# Nanobody mutations against arsenate reductase

The target was arsenate reductase from a Flavobacteriales bacterium.

Target sequence: MKIYHNPRCSKSRNTLSALQQKSNNIEVIFYLKTSFKKNEILDILKKLNKNPFELIRKQEKIWKEKYQKRNITDQNEIIRILIKHPILIERPILIGEKFGVIGRDIESIEQFFHQEGI

Starting nanobody, numbered sequentially along the chain: QVQLVESGGGLVQPGGSLRLSCAASGSAVSLYGVGWYRQAPGEQRESVASMLSNGITSYADSVKGRFTISRDNAKNTVALQMNSLKPEDTAVYYCHADGLDDDDDDQYWGQGTQVTVSS

Predicted starting complex, target first:
Amino acid sequence: MKIYHNPRCSKSRNTLSALQQKSNNIEVIFYLKTSFKKNEILDILKKLNKNPFELIRKQEKIWKEKYQKRNITDQNEIIRILIKHPILIERPILIGEKFGVIGRDIESIEQFFHQEGI
Amino acid sequence: QVQLVESGGGLVQPGGSLRLSCAASGSAVSLYGVGWYRQAPGEQRESVASMLSNGITSYADSVKGRFTISRDNAKNTVALQMNSLKPEDTAVYYCHADGLDDDDDDQYWGQGTQVTVSS
Repeated sequence: MKIYHNPRCSKSRNTLSALQQKSNNIEVIFYLKTSFKKNEILDILKKLNKNPFELIRKQEKIWKEKYQKRNITDQNEIIRILIKHPILIERPILIGEKFGVIGRDIESIEQFFHQEGI
Repeated sequence: QVQLVESGGGLVQPGGSLRLSCAASGSAVSLYGVGWYRQAPGEQRESVASMLSNGITSYADSVKGRFTISRDNAKNTVALQMNSLKPEDTAVYYCHADGLDDDDDDQYWGQGTQVTVSS
């Protein structure tokens, strides 16, 4: 199992703690330092069952200043933007073998535990 | 590295249908994010349909339910089925391939094909 973690985010820290109480087999990914490869973000989107627009943190300064007014509709362009600016990606992301969630609320975290059998 | 050639444009009456095809060469289209853009005279080029390399599709609101993007990896082609065409769909349509990296230079465009919807 993987968690895409931002240590400066309280929800990311709380979710990591909850996941660590349930499993010893957790890869913690500091995605702001390691960056994403295209295949990695495509796998994440598939497991989340989400399009790239649903990952965007629109409150981020870089989004408001560079991208918001462009009215981007091409999801391929959004993929490139998220790779270039990982801070735009909603966090934390929990990834199992066939399923994933954005672990920002208790219901999503509990769904992930159920799907992963933990 | 990929070359793209569009075909299938033409003149059609409102409510009609057209199927655009984009033949790719030099590289497998499955390695790219693909899409269709259009540009009407005096307007900026806009995305109308896109497909990630993993097959997930997305559409502009103005064409949802009317247009369908598809990909044939065996033939190395991308298609756009356009149904219930409106005069507002009149534009040059461009096939697009995107390497999905942080370098804008890994994007490729066809020459475009004209679609005209007029009575």

Every structure and binding outcome here was predicted by computation, and none was measured.

## Ile56Val + Asp98Glu

The first variant shortened the binder's Ile56 in CDR2 and lengthened Asp98 in CDR3. Neither had known contacts, since the starting design could not be placed reliably on the target. The variant was predicted to bind less strongly. Its placement was also uncertain, so no contact explained the decline, and the starting sequence remained the working design.

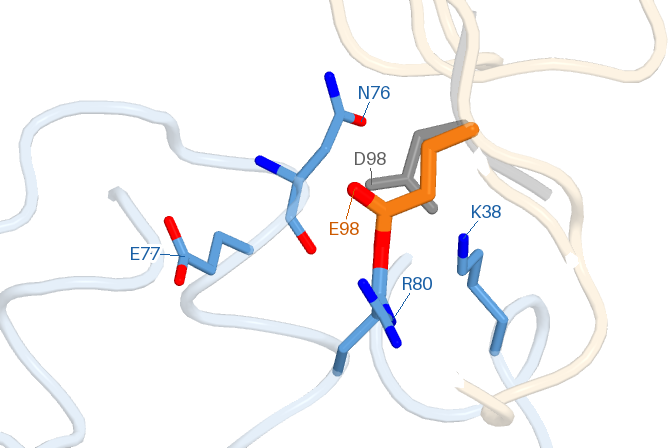
Asp98Glu near target Lys38, Asn76, Glu77 and Arg80, with the old side chain gray, the new one orange and target residues blue. These views use one predicted model apiece and draw its polar contacts as dashes; the text follows the consensus of the predictions, so the two can differ.

## Ile56Leu

This mutation moved the branch of the binder's Ile56, still without defined partners, one carbon farther from the backbone. The prediction was for better binding. A well-defined complex emerged, with Leu56 against target Asn51 and Gln75 and its backbone hydrogen-bonded to Gln75. Leucine's shape may have suited this surface better than a side chain branched at the beta carbon. The variant became the working design.

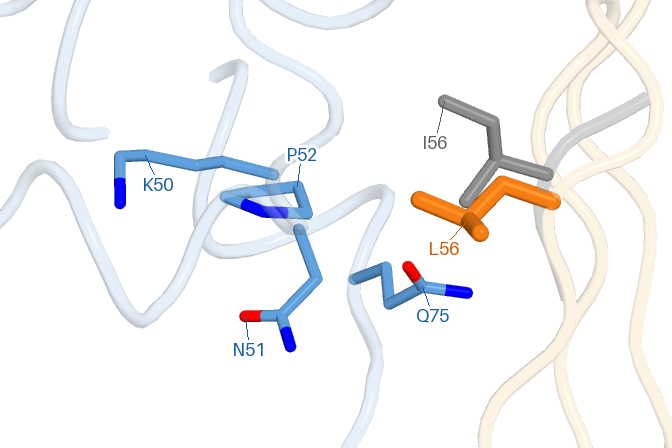
Ile56Leu with target Lys50, Asn51, Pro52 and Gln75.

## Ser50Leu

The binder's Ser50, in CDR2, rested against target Asp74 and hydrogen-bonded to the backbone of Gln75. With leucine there, the predicted change in binding was a large decrease. The nanobody no longer had a dependable placement. Leucine could not supply the hydroxyl's hydrogen bond and probably crowded a tight polar site, so Ser50 stayed.

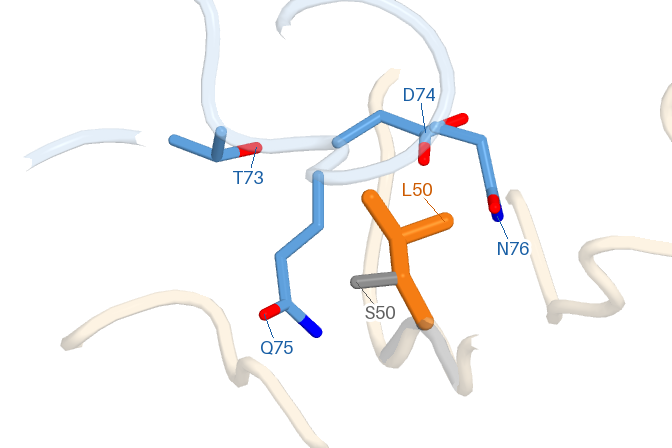
Ser50Leu, overlaid on the earlier design's pose, with target Thr73, Asp74, Gln75 and Asn76.

## Gly33Asn + Gly99Asp

Two binder glycines gained side chains: Gly33 in CDR1, which grazed target Asn76, and Gly99 in CDR3, whose backbone hydrogen-bonded to target Lys38. Predicted affinity fell sharply. No reliable binding arrangement remained. Glycine allows close approaches and unusual backbone angles, and either mutation might have taken away that freedom. Both glycines were kept.

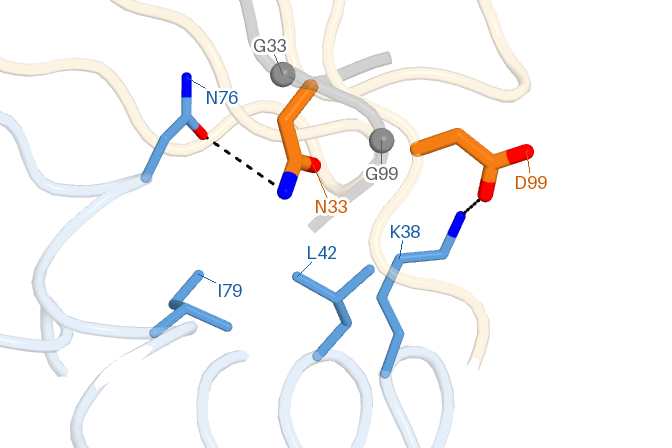
Gly33Asn + Gly99Asp with target Lys38, Leu42, Asn76 and Ile79.

## Ser58Asn + Asp102Asn

In the binder, Ser58 of CDR2 lay against target Gln75, while Asp102 of CDR3 had no lasting partner. Modelled with asparagine at both positions, the nanobody appeared to bind more strongly. Asn58 kept the Gln75 contact and hydrogen-bonded to the backbone of target Thr73, and Asn102 settled against target Ile83 and Lys84. Longer reach at 58, or a neutral group beside hydrophobic Ile83, could have been responsible. Both mutations entered the working design.

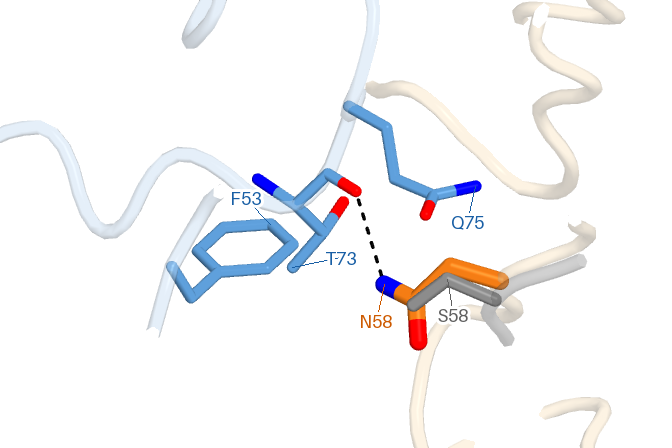
Ser58Asn with target Phe53, Thr73 and Gln75.

## Ser53Arg + Asn54Arg

The binder's Ser53 and Asn54, neighbours in CDR2, only brushed target Leu42. Introducing two arginines produced a predicted gain in binding. Arg53 lay against Leu42 and hydrogen-bonded to target Asn39, while Arg54 lay along target Lys46 and hydrogen-bonded to the backbone of Lys50.

Arginine offers a long aliphatic stem and a hydrogen-bonding tip, so reach seemed a likelier explanation than charge in this lysine-rich region. The pair was carried forward, although binder Leu52 lost contact with target Leu42 and Asn76, and binder Leu100 with Lys38.

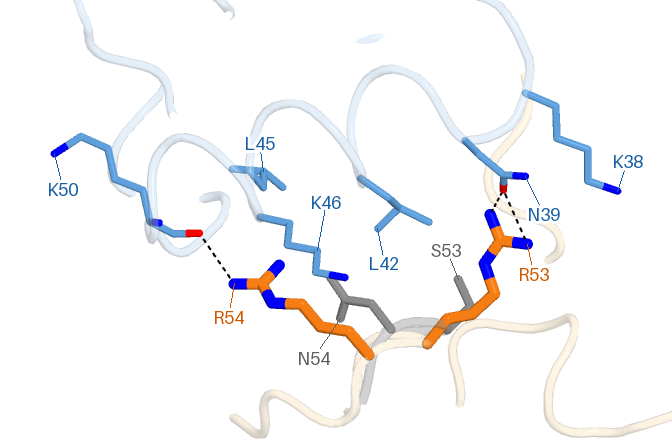
Ser53Arg + Asn54Arg with target Lys38, Asn39, Leu42, Leu45, Lys46 and Lys50.

## Asp101Ser

The binder's Asp101, in CDR3, hydrogen-bonded to target Arg80 through its backbone. The serine variant was predicted to bind more strongly. Ser101 itself made only glancing contact with Arg80 and Ile83, and binder Asp103 lost its backbone bond to Arg80. However, binder Gln107 gained a hydrogen bond to that arginine, while binder Asp98 moved close to the similarly charged target Asp74.

These mixed changes gave no simple explanation, though removing a charge from a very acidic loop may have let it settle more favorably. Ser101 joined the working design.

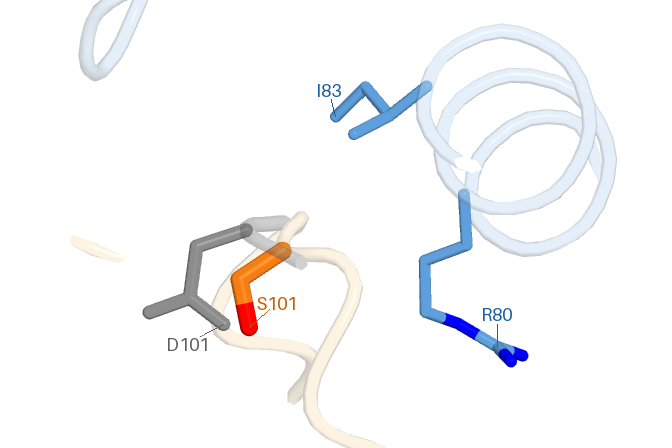
Asp101Ser with target Arg80 and Ile83.

## Gly33Asn

The binder's Gly33, still lightly touching target Asn76, was now changed to asparagine on its own. Binding was predicted to be much worse.

Asn33 pressed against Asn76 and hydrogen-bonded to it, and binder Leu52 and Arg54 gained contacts around target Leu42. Yet binder Val34 lost its backbone bond to Asn76, and binder Ser50 lost its contact with Asp74 and its bond to the Gln75 backbone. The added side chain apparently displaced interactions worth more than those it created. Gly33 was retained.

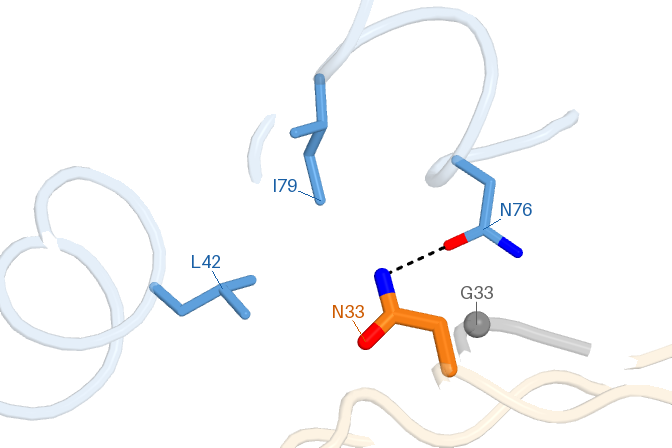
Gly33Asn with target Leu42, Asn76 and Ile79.

## Arg54Asn + Asp104Ser

The binder's Arg54 contacted target Lys46 and the Lys50 backbone, and Asp104 in CDR3 formed salt bridges with target Arg80 and Lys84. Replacing both led to a decrease in predicted binding.

Asn54 only skimmed Leu42 and Lys46, Ser104 had no persistent partner, and binder Gln107 stopped resting on Arg80. Binder Leu52 gained contacts with target Leu42, Asn76 and Ile79, but these apparently did not compensate. Lost reach, lost charge pairing or both could have mattered, and neither mutation was kept.

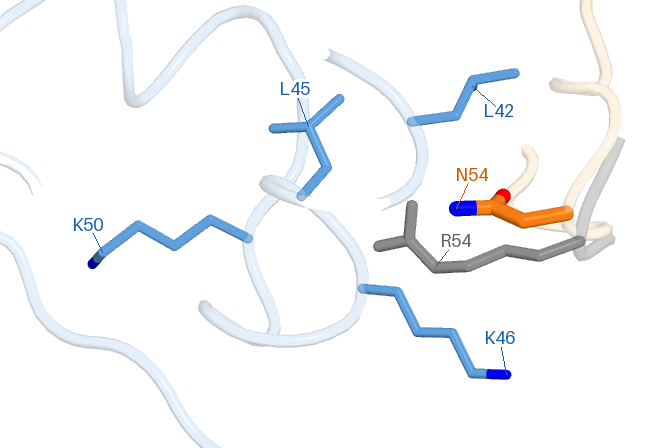
Arg54Asn with target Leu42, Leu45, Lys46 and Lys50.

## Gly33Ser

Serine placed a small polar side chain where the binder's Gly33 approached target Asn76. Computed affinity dropped steeply. The complex became poorly defined, suggesting that even serine was too large or restricted the backbone too much. The working design was unchanged.

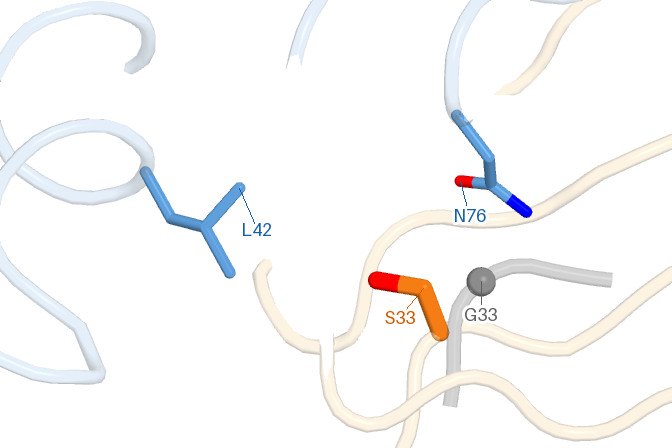
Gly33Ser with target Leu42 and Asn76.

## Gly33Ala

Alanine added only a methyl group to the binder's Gly33, beside target Asn76. In the model, this variant seemed a far weaker binder. It too lacked a trustworthy placement. Since asparagine, serine and alanine had all fared badly, the position probably needed glycine's minimal size or backbone freedom, and glycine stayed.

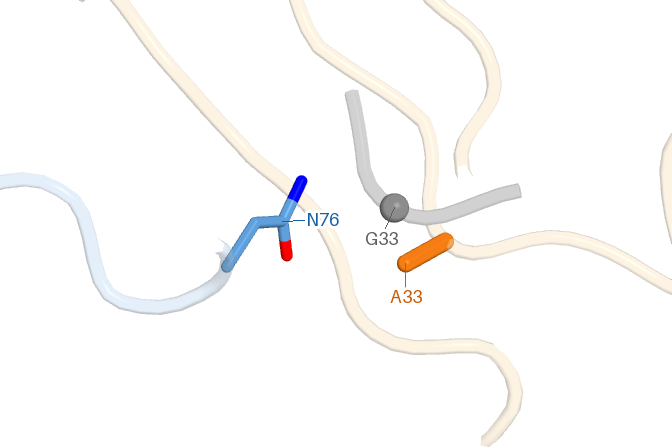
Gly33Ala with target Asn76.

## Leu100Phe

The binder's Leu100, in CDR3, nestled against Leu42, Asn76 and Ile79 on the target's helices. Phenylalanine produced a predicted loss in binding. It touched the same residues, while binder Asp98 drew away from target Asp74 and stopped resting on Arg80. The contacts did not clearly account for the result, although the rigid ring may have fitted less well and shifted the loop. Leu100 was kept.

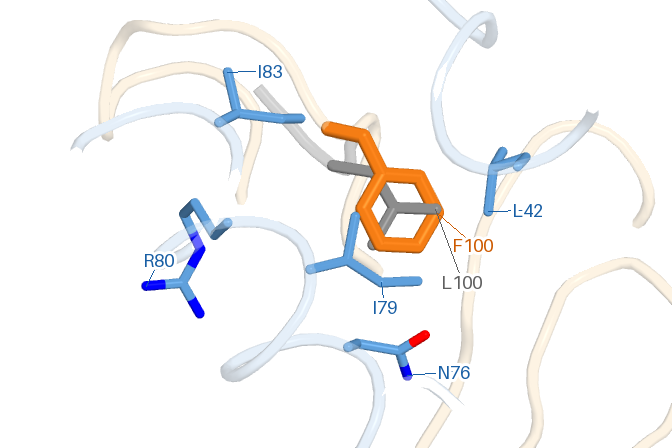
Leu100Phe with target Leu42, Asn76, Ile79, Arg80 and Ile83.

## Leu52His + Leu56Pro

In CDR2, the binder's Leu52 sat against target Pro52 and Gln75, while Leu56 touched Asn51 and made a backbone hydrogen bond to Gln75. The double variant was predicted to bind far less strongly.

His52 contacted target Leu42 and Ile79 instead, and Pro56 kept the backbone bond but lost Asn51. Binder Ser50 also lost a hydrogen bond to Gln75, and binder Arg54 lost its bond to the Lys50 backbone. A polar ring or a constraining proline may have disturbed the fit across CDR2. Both leucines stayed.

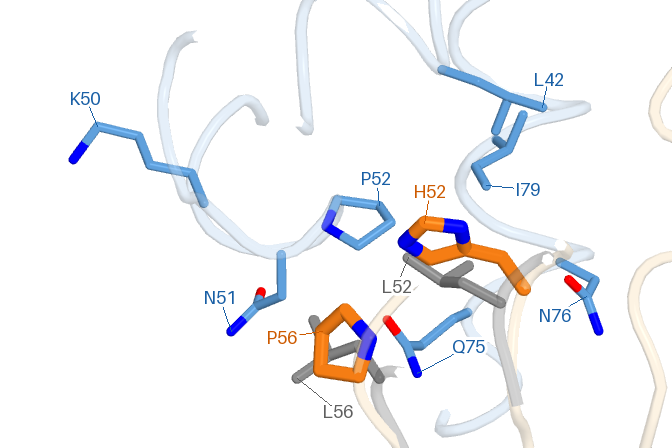
Leu52His + Leu56Pro with target Leu42, Lys50, Asn51, Pro52, Gln75, Asn76 and Ile79.

## Val34Asn + Leu100Val

The binder's Val34, in CDR1, hydrogen-bonded through its backbone to target Asn76, and Leu100 contacted Leu42, Asn76 and Ile79. With asparagine and valine in their places, binding was expected to be much worse. No convincing complex was obtained. Valine may have been too short for the hydrophobic patch, or Asn34 may have unsettled the backbone facing Asn76. The pair was discarded.

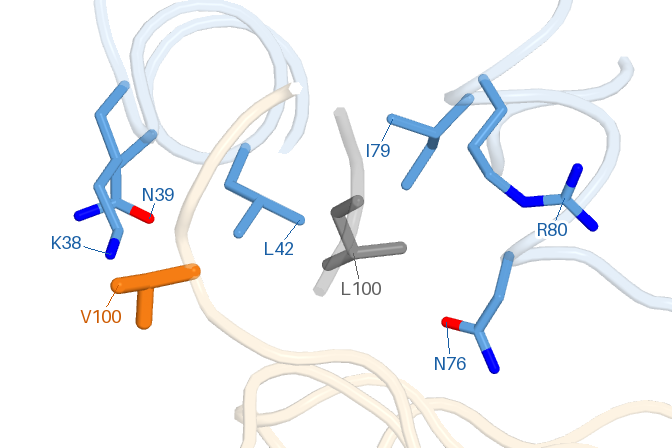
Leu100Val, overlaid on the earlier design's pose, with target Lys38, Asn39, Leu42, Asn76, Ile79 and Arg80.

## Val34Ser + Arg53Phe

This variant changed the binder's Val34, with its backbone bond to target Asn76, and Arg53, which touched Leu42 and hydrogen-bonded to Asn39. The predicted change was a large decrease in binding. The nanobody's placement again became uncertain. Phenylalanine could not replace arginine's hydrogen bond, and serine may have supported CDR1 less well than valine, but their effects could not be separated. Neither was adopted.

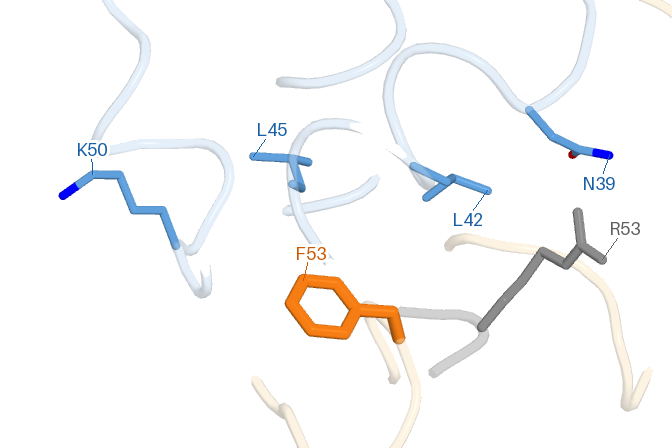
Arg53Phe, overlaid on the earlier design's pose, with target Asn39, Leu42, Leu45 and Lys50.

## Asn102Pro + Asp104Glu

In CDR3, the binder's Asn102 leaned on target Ile83, and Asp104 paired with Arg80 and Lys84. Predicted affinity fell greatly with these mutations. Neither new residue held a steady contact, although binder Gly99 regained its backbone bond to target Lys38. Glutamate preserved the charge but not the salt bridges, suggesting that its extra length or the nearby proline had altered the loop's geometry. The working design was left as it was.

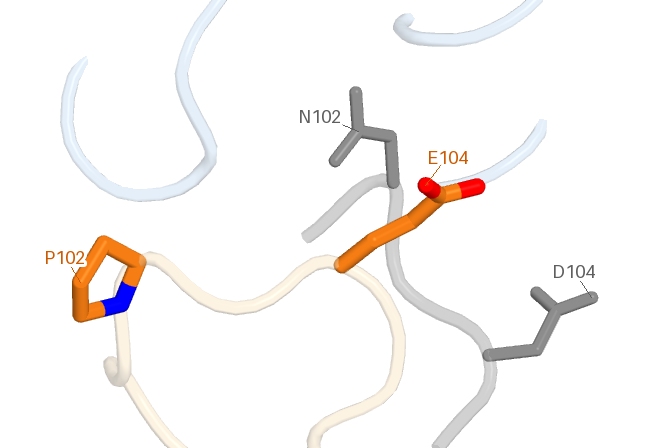
Asn102Pro + Asp104Glu, with the old binder overlaid on the new pose and no target residue near enough to draw.

## The best design and the target's preferences

The best design carried Ser53Arg + Asn54Arg + Ile56Leu + Ser58Asn + Asp101Ser + Asp102Asn. It had a well-defined modelled interface and was predicted to bind far better than the starting nanobody.

Final sequence: QVQLVESGGGLVQPGGSLRLSCAASGSAVSLYGVGWYRQAPGEQRESVASMLRRGLTNYADSVKGRFTISRDNAKNTVALQMNSLKPEDTAVYYCHADGLSNDDDDQYWGQGTQVTVSS

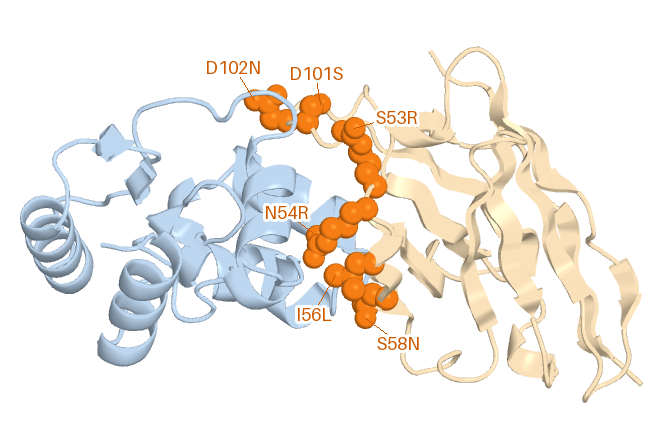
The whole final complex, with the target pale blue, the binder pale orange and side chains that differ from the start as orange spheres.

Around target residues Thr73 to Asn76, the predictions favored a close fit with hydrogen bonds. Binder Gly33 apparently left room for the Val34 backbone to meet Asn76, and small, polar Ser50 engaged Asp74 and Gln75. Framework Tyr37 and Ser47 also met Asp74 but were never varied. Leu52, Leu56 and Asn58 surrounded Gln75, with leucine at 56 supported by a single-mutation comparison.

Along the target's helices, the predictions favored leucine at binder position 100 against Leu42 and Ile79, and long hydrogen-bond donors at 53 and 54 reaching Asn39 and the Lys50 backbone. Target Arg80 was met by binder Asp98, Asp104 and Gln107, with Asp104 also pairing with Lys84. Neutral residues were favored at 101 and 102, near Ile83. The evidence for positions 34, 52, 53, 54, 58, 98, 102 and 104 came only from paired mutations.

The predictions argued most clearly against adding a side chain at binder position 33, hydrophobic bulk at 50 or an aromatic ring at 100. They also discouraged, less directly, polar replacements for Val34 and prolines at 56 or 102.